# Redesigning a nanobody against a Proteinivorax DUF3343 protein

Target, a DUF3343 domain-containing protein from Proteinivorax: MKKKLLITFPTTYDSIKAEEVLKQHDVSLRVRPVPREISSDCGLAIQCELDIEEQALRFLKENEVEVEGIHYI

Starting binder, a nanobody (VHH): QVQLVESGGGLVQPRGSLRLSCAASGFTSFIARMSWYRQAPGKEREMVSTIRWFTGRTNYSDSVKGRFTISRDNAKNTVYLHMNSLKPEDTAVYYCNAKIGGLNPWGQGTQVTVSS

Predicted structure:
């Protein structure tokens, strides 16, 4: 089974900024609710292909987007 | 089990310096942040400094701004507190706290005593 990268954020603002940044860099992504097994809090996460992890995180860091968690689902 | 182990506490003279360390182990999850808190006798535990792990963004309580510096070593999962210009009112047990994979573990604490 091929795992996906799931990125979680401290706030909804951070998730929206992350989506914008990653789309500007042509990263294919899906915005989805944070799965319940990861957190009971309401929130948005970004799902993308595992092979782009290094680039995605670099783009987020360069744009000062806060990241709360990284999961492989 | 997630473990946080503080070290570096001790007895120091006023205006002296000390470096605290906190090493995190026992997890595979992402570190969201690490923080230093302190508790003096008869007082409530208070935040001293926090570092956001991904960005490196830092925050300090007003009582320590300009005197303390928080930093990290990503490779060692370790956070540091560089304490300069120490005052007797900095005397406390210093605790490490983190947010790791939905958990908020605490360390055992390390005593810092600034002689009067």
């Amino acid at each position: 089974m091929k795992k996906k990268l799931l990125i979680t954020f401290p706030t909804t603002y951070d998730s929206i900024k992350a989506e914008e940044v990653l789309k500007q860099h042509d990263v294919s992504l899906r915005v989805r609710p944070v799965p319940r097994e990861i957190s009971s809090d309401c929130g948005l996460a970004i799902q993308c292909e595992l092979d782009i992890e290094e680039q995605a995180l670099r783009f987020l860091k360069e744009n000062e987007v806060e990241v709360e968690g990284i999961h492989y689902i | 089990q997630v473990q946080l182990v503080e070290s570096g506490g001790g007895l120091v003279q006023p205006r002296g310096s000390l470096r605290l360390s906190c090493a995190a182990s026992g997890f595979t999850s992402f570190i969201a942040r690490m923080s230093w808190y302190r508790q003096a006798p008869g007082k409530e535990r208070e935040m001293v400094s926090t570092i956001r792990w991904f960005t490196g963004r830092t925050n300090y309580s007003d009582s320590v701004k300009g005197r303390f510096t928080i930093s990290r070593d990503n490779a060692k999962n370790t956070v540091y507190l560089h304490m300069n210009s120490l005052k007797p009112e900095d005397t406390a047990v210093y605790y490490c706290n983190a947010k790791i994979g939905g958990l908020n573990p605490w360390g055992q604490g390390t005593q810092v005593t600034v002689s009067s």

The nanobody starts against a target helix carrying L57, L60 and K61, a loop from E64 to V67, and the strand that begins at E68. This site mixes hydrophobic side chains with the acidic E64, E66 and E68. Residues are numbered sequentially along each chain, without an antibody numbering scheme.

Every structure here is predicted, and every binding outcome is inferred from those structures rather than measured. Each trial alters the template, meaning the best design so far.

## Trial 1: F54I

Binder F54, in CDR2, rests against target L57, L60, K61 and V67. What does isoleucine do in its place?

Prediction: Computed binding goes down sharply, and the nanobody has no reliable placement. Isoleucine is still hydrophobic, but its branch next to the backbone may fit this patch poorly.

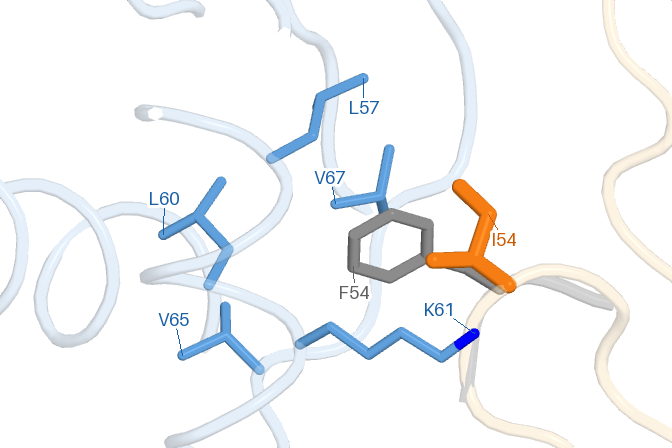
F54I overlaid on the template near target L57, L60, K61 and V67, with the old side chain gray, the new one orange and target residues blue. Here and below, any dashes link polar atoms that lie close in one sampled model; some don't hold up in repeat predictions, and the text doesn't count them.

## Trial 2: S29Y

Binder S29, in CDR1, makes no lasting contact with the target. How does a much larger tyrosine fare?

Prediction: Computed binding drops steeply, leaving no dependable model of the complex. The contacts do not explain this loss.

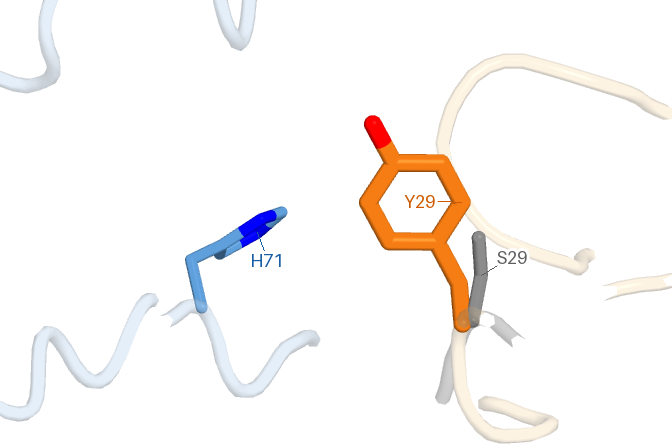
S29Y overlaid on the template, with target H71.

## Trial 3: F30Y/F54K

Binder F30, in CDR1, lies along target V67, E68, G69 and I70, while F54 meets the helix and V67. What follows from adding a hydroxyl to the first and making the second lysine?

Prediction: Computed binding goes far down, and the docking becomes uncertain. Burying a polar group may be costly at either position, though the effects cannot be separated.

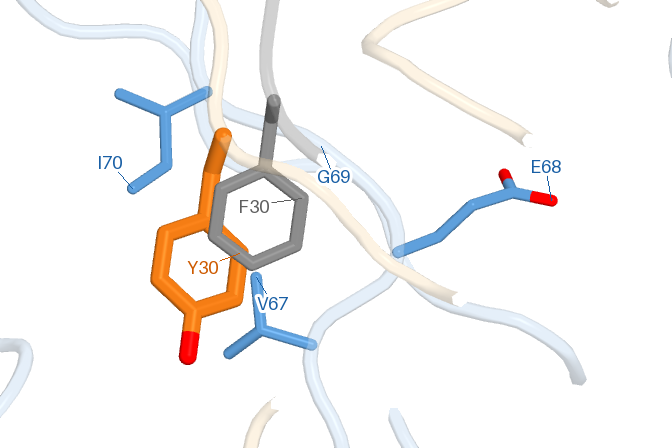
F30Y with target V67, E68, G69 and I70.

## Trial 4: A32L/R57P

Binder A32, in CDR1, touches target E68, and R57, in CDR2, forms salt bridges with target E64 and E66. What happens with leucine and proline?

Prediction: There is a large fall in computed binding, with no clear bound arrangement. Leucine may crowd the strand, while proline removes the positive charge and could distort CDR2.

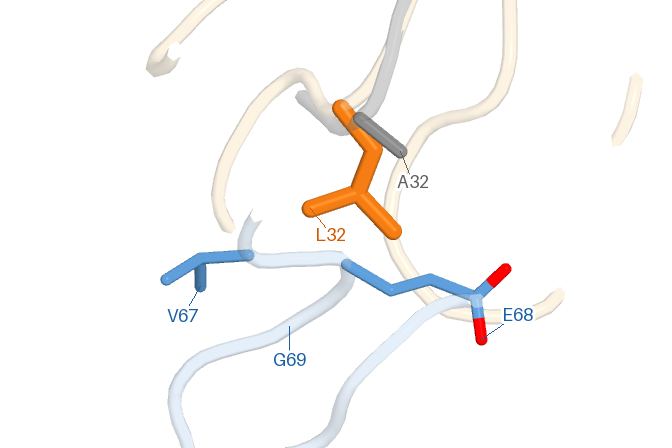
A32L overlaid on the template, with target V67, E68 and G69.

## Trial 5: F54L/G102N

Binder F54 covers target L57, L60, K61 and V67, whereas G102, in CDR3, has no steady partner. How do leucine and asparagine compare?

Prediction: Computed binding goes up, and both changes enter the template. L54 contacts target K61 and V67, and N102 grazes I38 and H71. Binder R52 gains a hydrogen bond to the V67 backbone and a salt bridge with E68, while binder R57 now presses against E66. Leucine, which branches farther out than isoleucine, may help CDR2 settle, but neither change is tested alone.

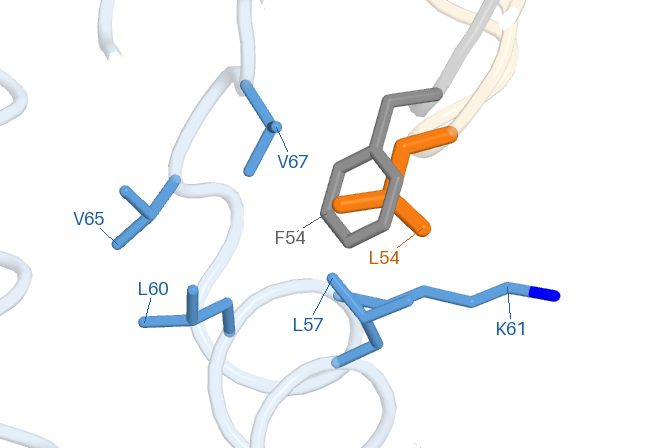
F54L with target L57, L60, K61, V65 and V67.

## Trial 6: R52Y/G101P

Binder R52, in CDR2, pairs with target E66 and E68 and hydrogen-bonds to the V67 backbone. G101, in CDR3, has no consistent contact. What do tyrosine and proline bring?

Prediction: Computed binding goes down heavily, and the nanobody cannot be placed with confidence. Proline may force an unsuitable bend on CDR3, although this pair alone cannot show which change is responsible.

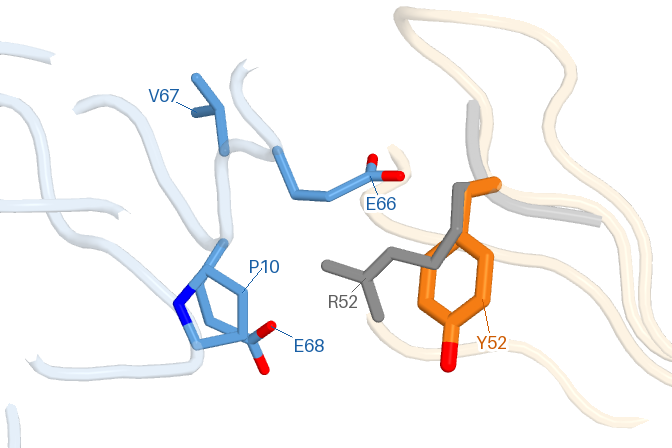
R52Y overlaid on the template, with target P10, E66, V67 and E68.

## Trial 7: S29Y/G101P

Neither S29 nor G101 of the binder holds on to the target. What if tyrosine and proline replace them together?

Prediction: Computed binding falls far below the template's, without a trustworthy complex. Both changes have appeared in earlier losses, and an effect on loop shape is plausible, but direct contacts offer no explanation.

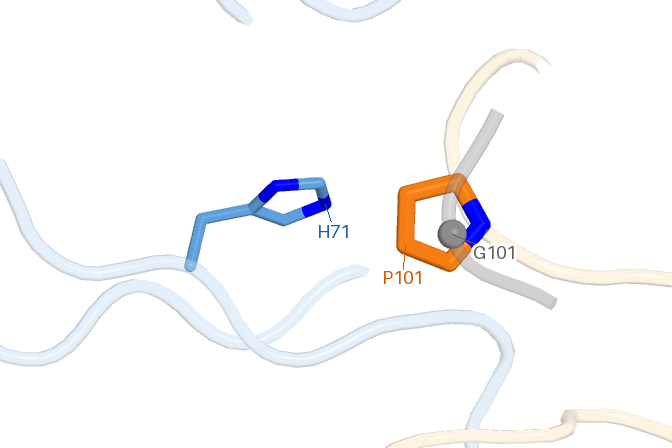
G101P overlaid on the template, with target H71.

## Trial 8: A32F/R57Y

Binder A32 sits against target E68. Binder R57 forms salt bridges with E64 and E66 and hydrogen-bonds to the E64 backbone. How does the site receive aromatic rings at both positions?

Prediction: Computed binding goes down a long way, and no convincing fit emerges. As in trial 4, the cause could be bulk at 32, lost charge at 57, or both.

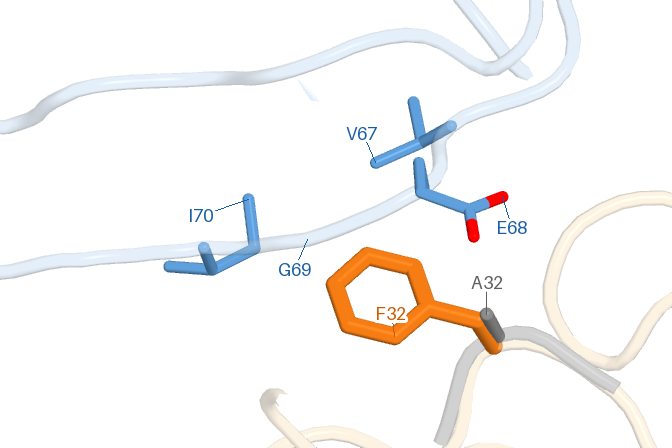
A32F overlaid on the template, with target V67, E68, G69 and I70.

## Trial 9: T55Y/K99H

Binder T55, in CDR2, touches target E64 and hydrogen-bonds to E66. K99, in CDR3, forms a salt bridge with target E68. What is the effect of tyrosine and histidine?

Prediction: The pair sends computed binding sharply down and leaves the interface unresolved. Tyrosine probably cannot reproduce threonine's short-range hydrogen bond, and a mostly neutral histidine ring may suit E68 poorly.

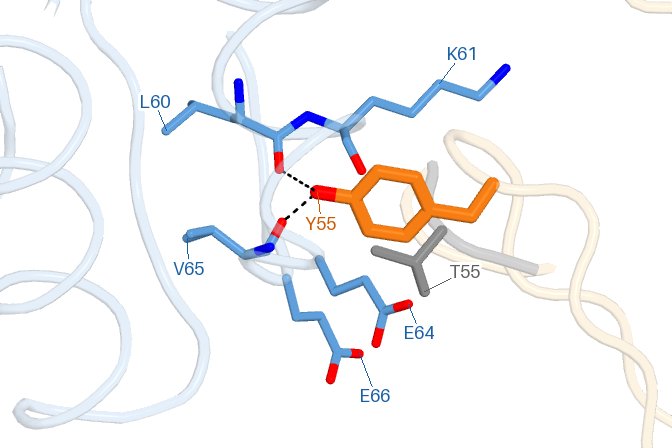
T55Y with target K61, E64, V65 and E66.

## Trial 10: L54F/K99S

Binder L54 leans on target K61 and V67, and K99 pairs with target E68. What happens when phenylalanine returns at 54 and serine takes position 99?

Prediction: Computed binding drops greatly, with the nanobody's position in doubt. Phenylalanine fits the starting design, so suspicion falls partly on serine, perhaps too short to reach E68. Undoing F54L may also contribute.

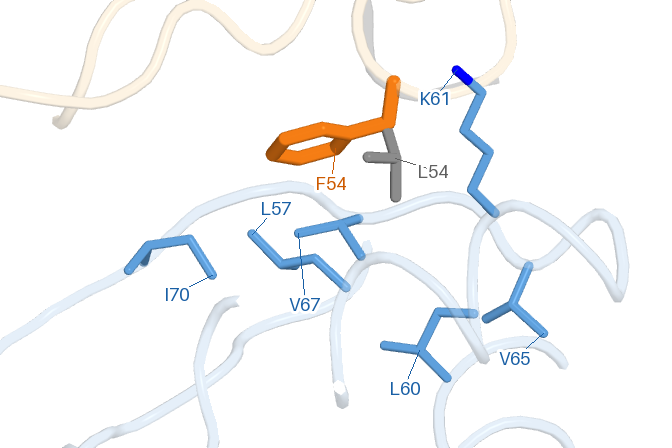
L54F overlaid on the template, with target L57, L60, K61 and V67.

## Trial 11: R52T/L54Q

Binder R52 engages target E66, V67 and E68, while L54 touches K61 and V67. How do threonine and glutamine perform here?

Prediction: Computed binding goes steeply down, and no reliable docking remains. Threonine may lack the reach needed at 52, and glutamine brings a polar amide to a largely hydrophobic patch.

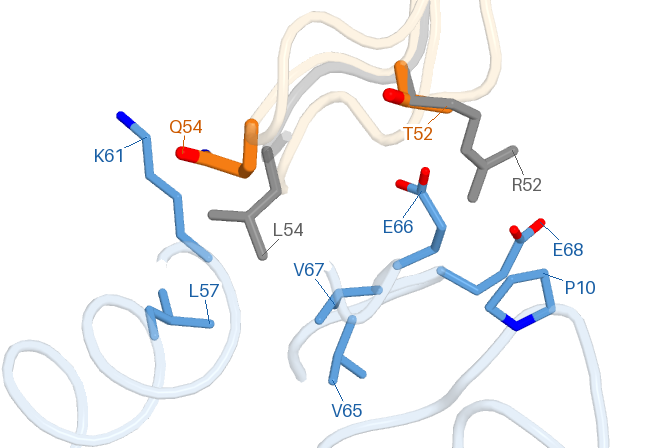
R52T/L54Q overlaid on the template, with target K61, E66, V67 and E68.

## Trial 12: F30M/N102F

Binder F30 spans target V67 through I70, and N102 only brushes I38 and H71. What comes of methionine at 30 and phenylalanine at 102?

Prediction: A large drop in computed binding follows, with no well-defined complex. Flexible methionine may be a poor substitute for a flat ring against the strand, though F102 could also be responsible.

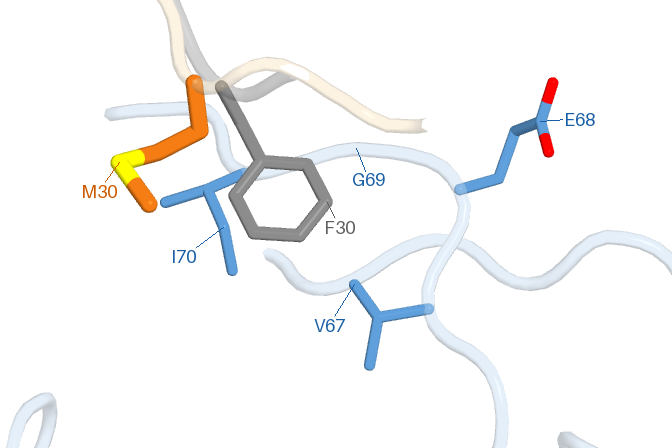
F30M overlaid on the template, with target V67, E68, G69 and I70.

## Trial 13: R52Y

Binder R52 still has its salt bridges to target E66 and E68 and its hydrogen bond to the V67 backbone. What does tyrosine do on its own?

Prediction: Computed binding goes up strongly, and R52Y joins the template. Y52 lies against target P10, E66 and E68 and hydrogen-bonds to E68. The nanobody shifts: its F30 leaves E68 and G69 and gains L57, its A32 moves from E68 to G69, and its R33 forms a salt bridge with E68.

The ring probably supplies broader packing while R33 takes over the charge pairing. This result also points to G101P as the source of the loss in trial 6.

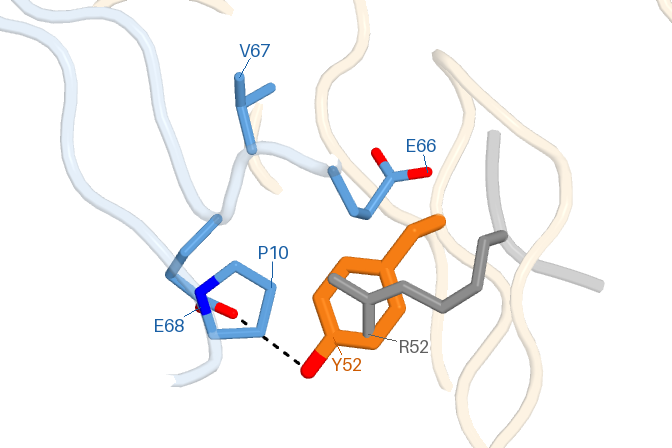
R52Y with target P10, E66, V67 and E68.

## Trial 14: R33Y/R57E

Binder R33, in CDR1, now pairs with target E68, and R57 pairs with target D14 while touching E66. What if they become tyrosine and glutamate?

Prediction: Computed binding goes far down, and the bound orientation is unclear. Neither replacement can keep those salt bridges, and E57 is likely repelled by the nearby acidic residues.

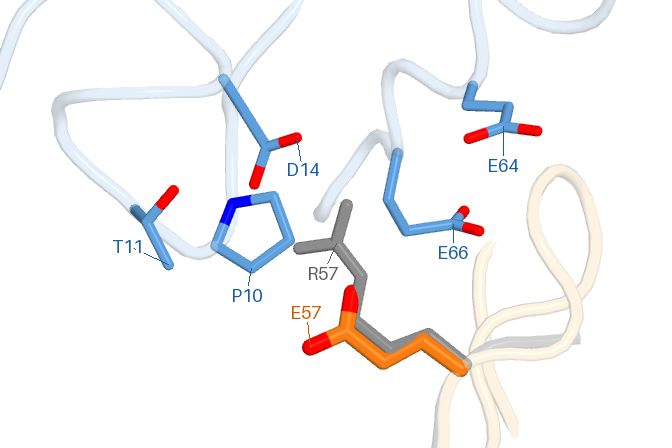
R57E overlaid on the template, with target D14, E64 and E66.

## Trial 15: R33K/K99N

Binder R33 forms a salt bridge with target E68. Since the shift, binder K99 lies against G69 and H71 and hydrogen-bonds to H71. How do lysine at 33 and asparagine at 99 fare?

Prediction: Computed binding rises, and the template takes both changes. K33 keeps the salt bridge and also nestles against E68, while N99 hydrogen-bonds to the E68 backbone. With position 33 supplying the charge, a short neutral amide may suit 99, although the gain belongs to the pair.

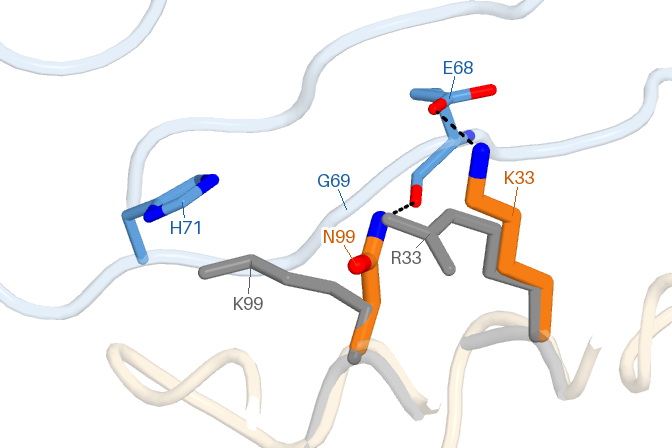
R33K/K99N with target E68, G69 and H71.

## Trial 16: S29E/N102F

Binder S29 skims target Y72, while N102 rests on Y72 and hydrogen-bonds to its backbone. What do glutamate and phenylalanine do at this end of the strand?

Prediction: Computed binding goes down by a wide margin. E29 finds no steady partner, and F102 touches target I38, H71, Y72 and I73 but loses the hydrogen bond. The added packing may not repay that loss, or the extra negative charge may be unfavorable near an acidic site.

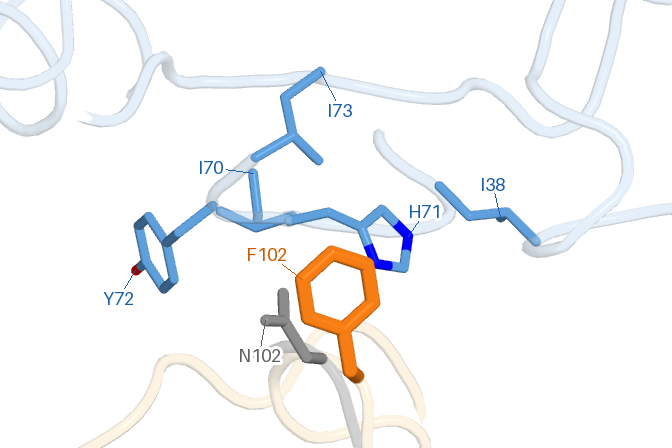
N102F with target I38, H71, Y72 and I73.

## Trial 17: F30L/N102T

Binder F30 contacts target L57 and I70, and N102 holds the Y72 backbone. How do leucine and threonine, which keep one position hydrophobic and the other polar, compare?

Prediction: Computed binding falls sharply, and the nanobody has no secure placement. Leucine may not fill the ring's space, and threonine may not reach the Y72 backbone.

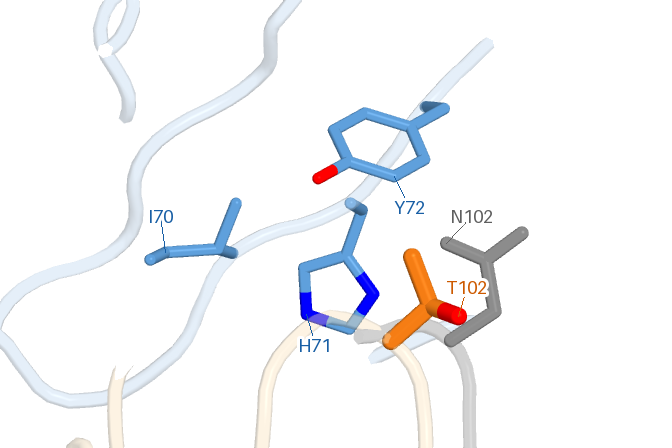
N102T with target I70, H71 and Y72.

## The resulting design: R33K/R52Y/F54L/K99N/G102N

The best design overall comes from trial 15 and retains the changes from trials 5 and 13. Its computed binding is far above that of the starting nanobody, and its interface is predicted with confidence.

Final sequence: QVQLVESGGGLVQPRGSLRLSCAASGFTSFIAKMSWYRQAPGKEREMVSTIYWLTGRTNYSDSVKGRFTISRDNAKNTVYLHMNSLKPEDTAVYYCNANIGNLNPWGQGTQVTVSS

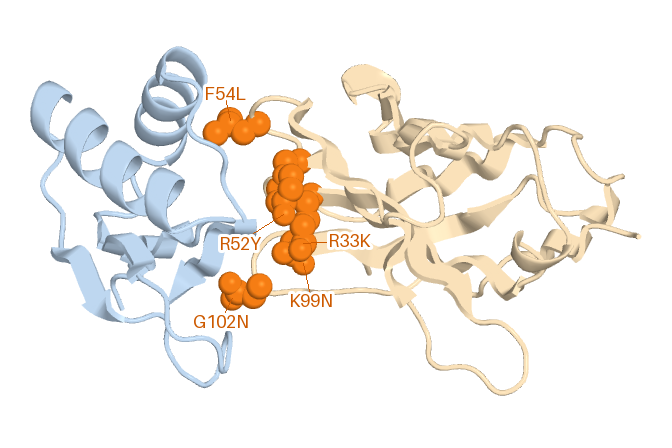
The whole final complex, with the target pale blue, the binder pale orange and side chains that differ from the start as orange spheres.

## What this target wants from a binder

The predictions favor closely fitted packing from CDR1 and CDR2. Binder F30 meets target L57 and I70, the small A32 sits against G69, and L54 covers L57, L60, K61 and V67. Tyrosine at 52 has the clearest support as a single change, combining ring packing with a hydrogen bond to target E68.

Around that core, they favor positive charges and short polar side chains. Binder K33 pairs with target E68, and binder R57 with D14. T55 hydrogen-bonds to target E66, while asparagines at 99 and 102 reach the target backbone at E68 and Y72.

The predictions disfavor isoleucine at binder position 54, tyrosine at 29 and proline at 101. Paired changes, which are harder to interpret, also argue against bulk at 32 or 55, polar residues at 54, and replacing F30, R57 or N102. Similar chemistry and additional contacts are both uncertain guides here, since shape and reach appear to matter as well.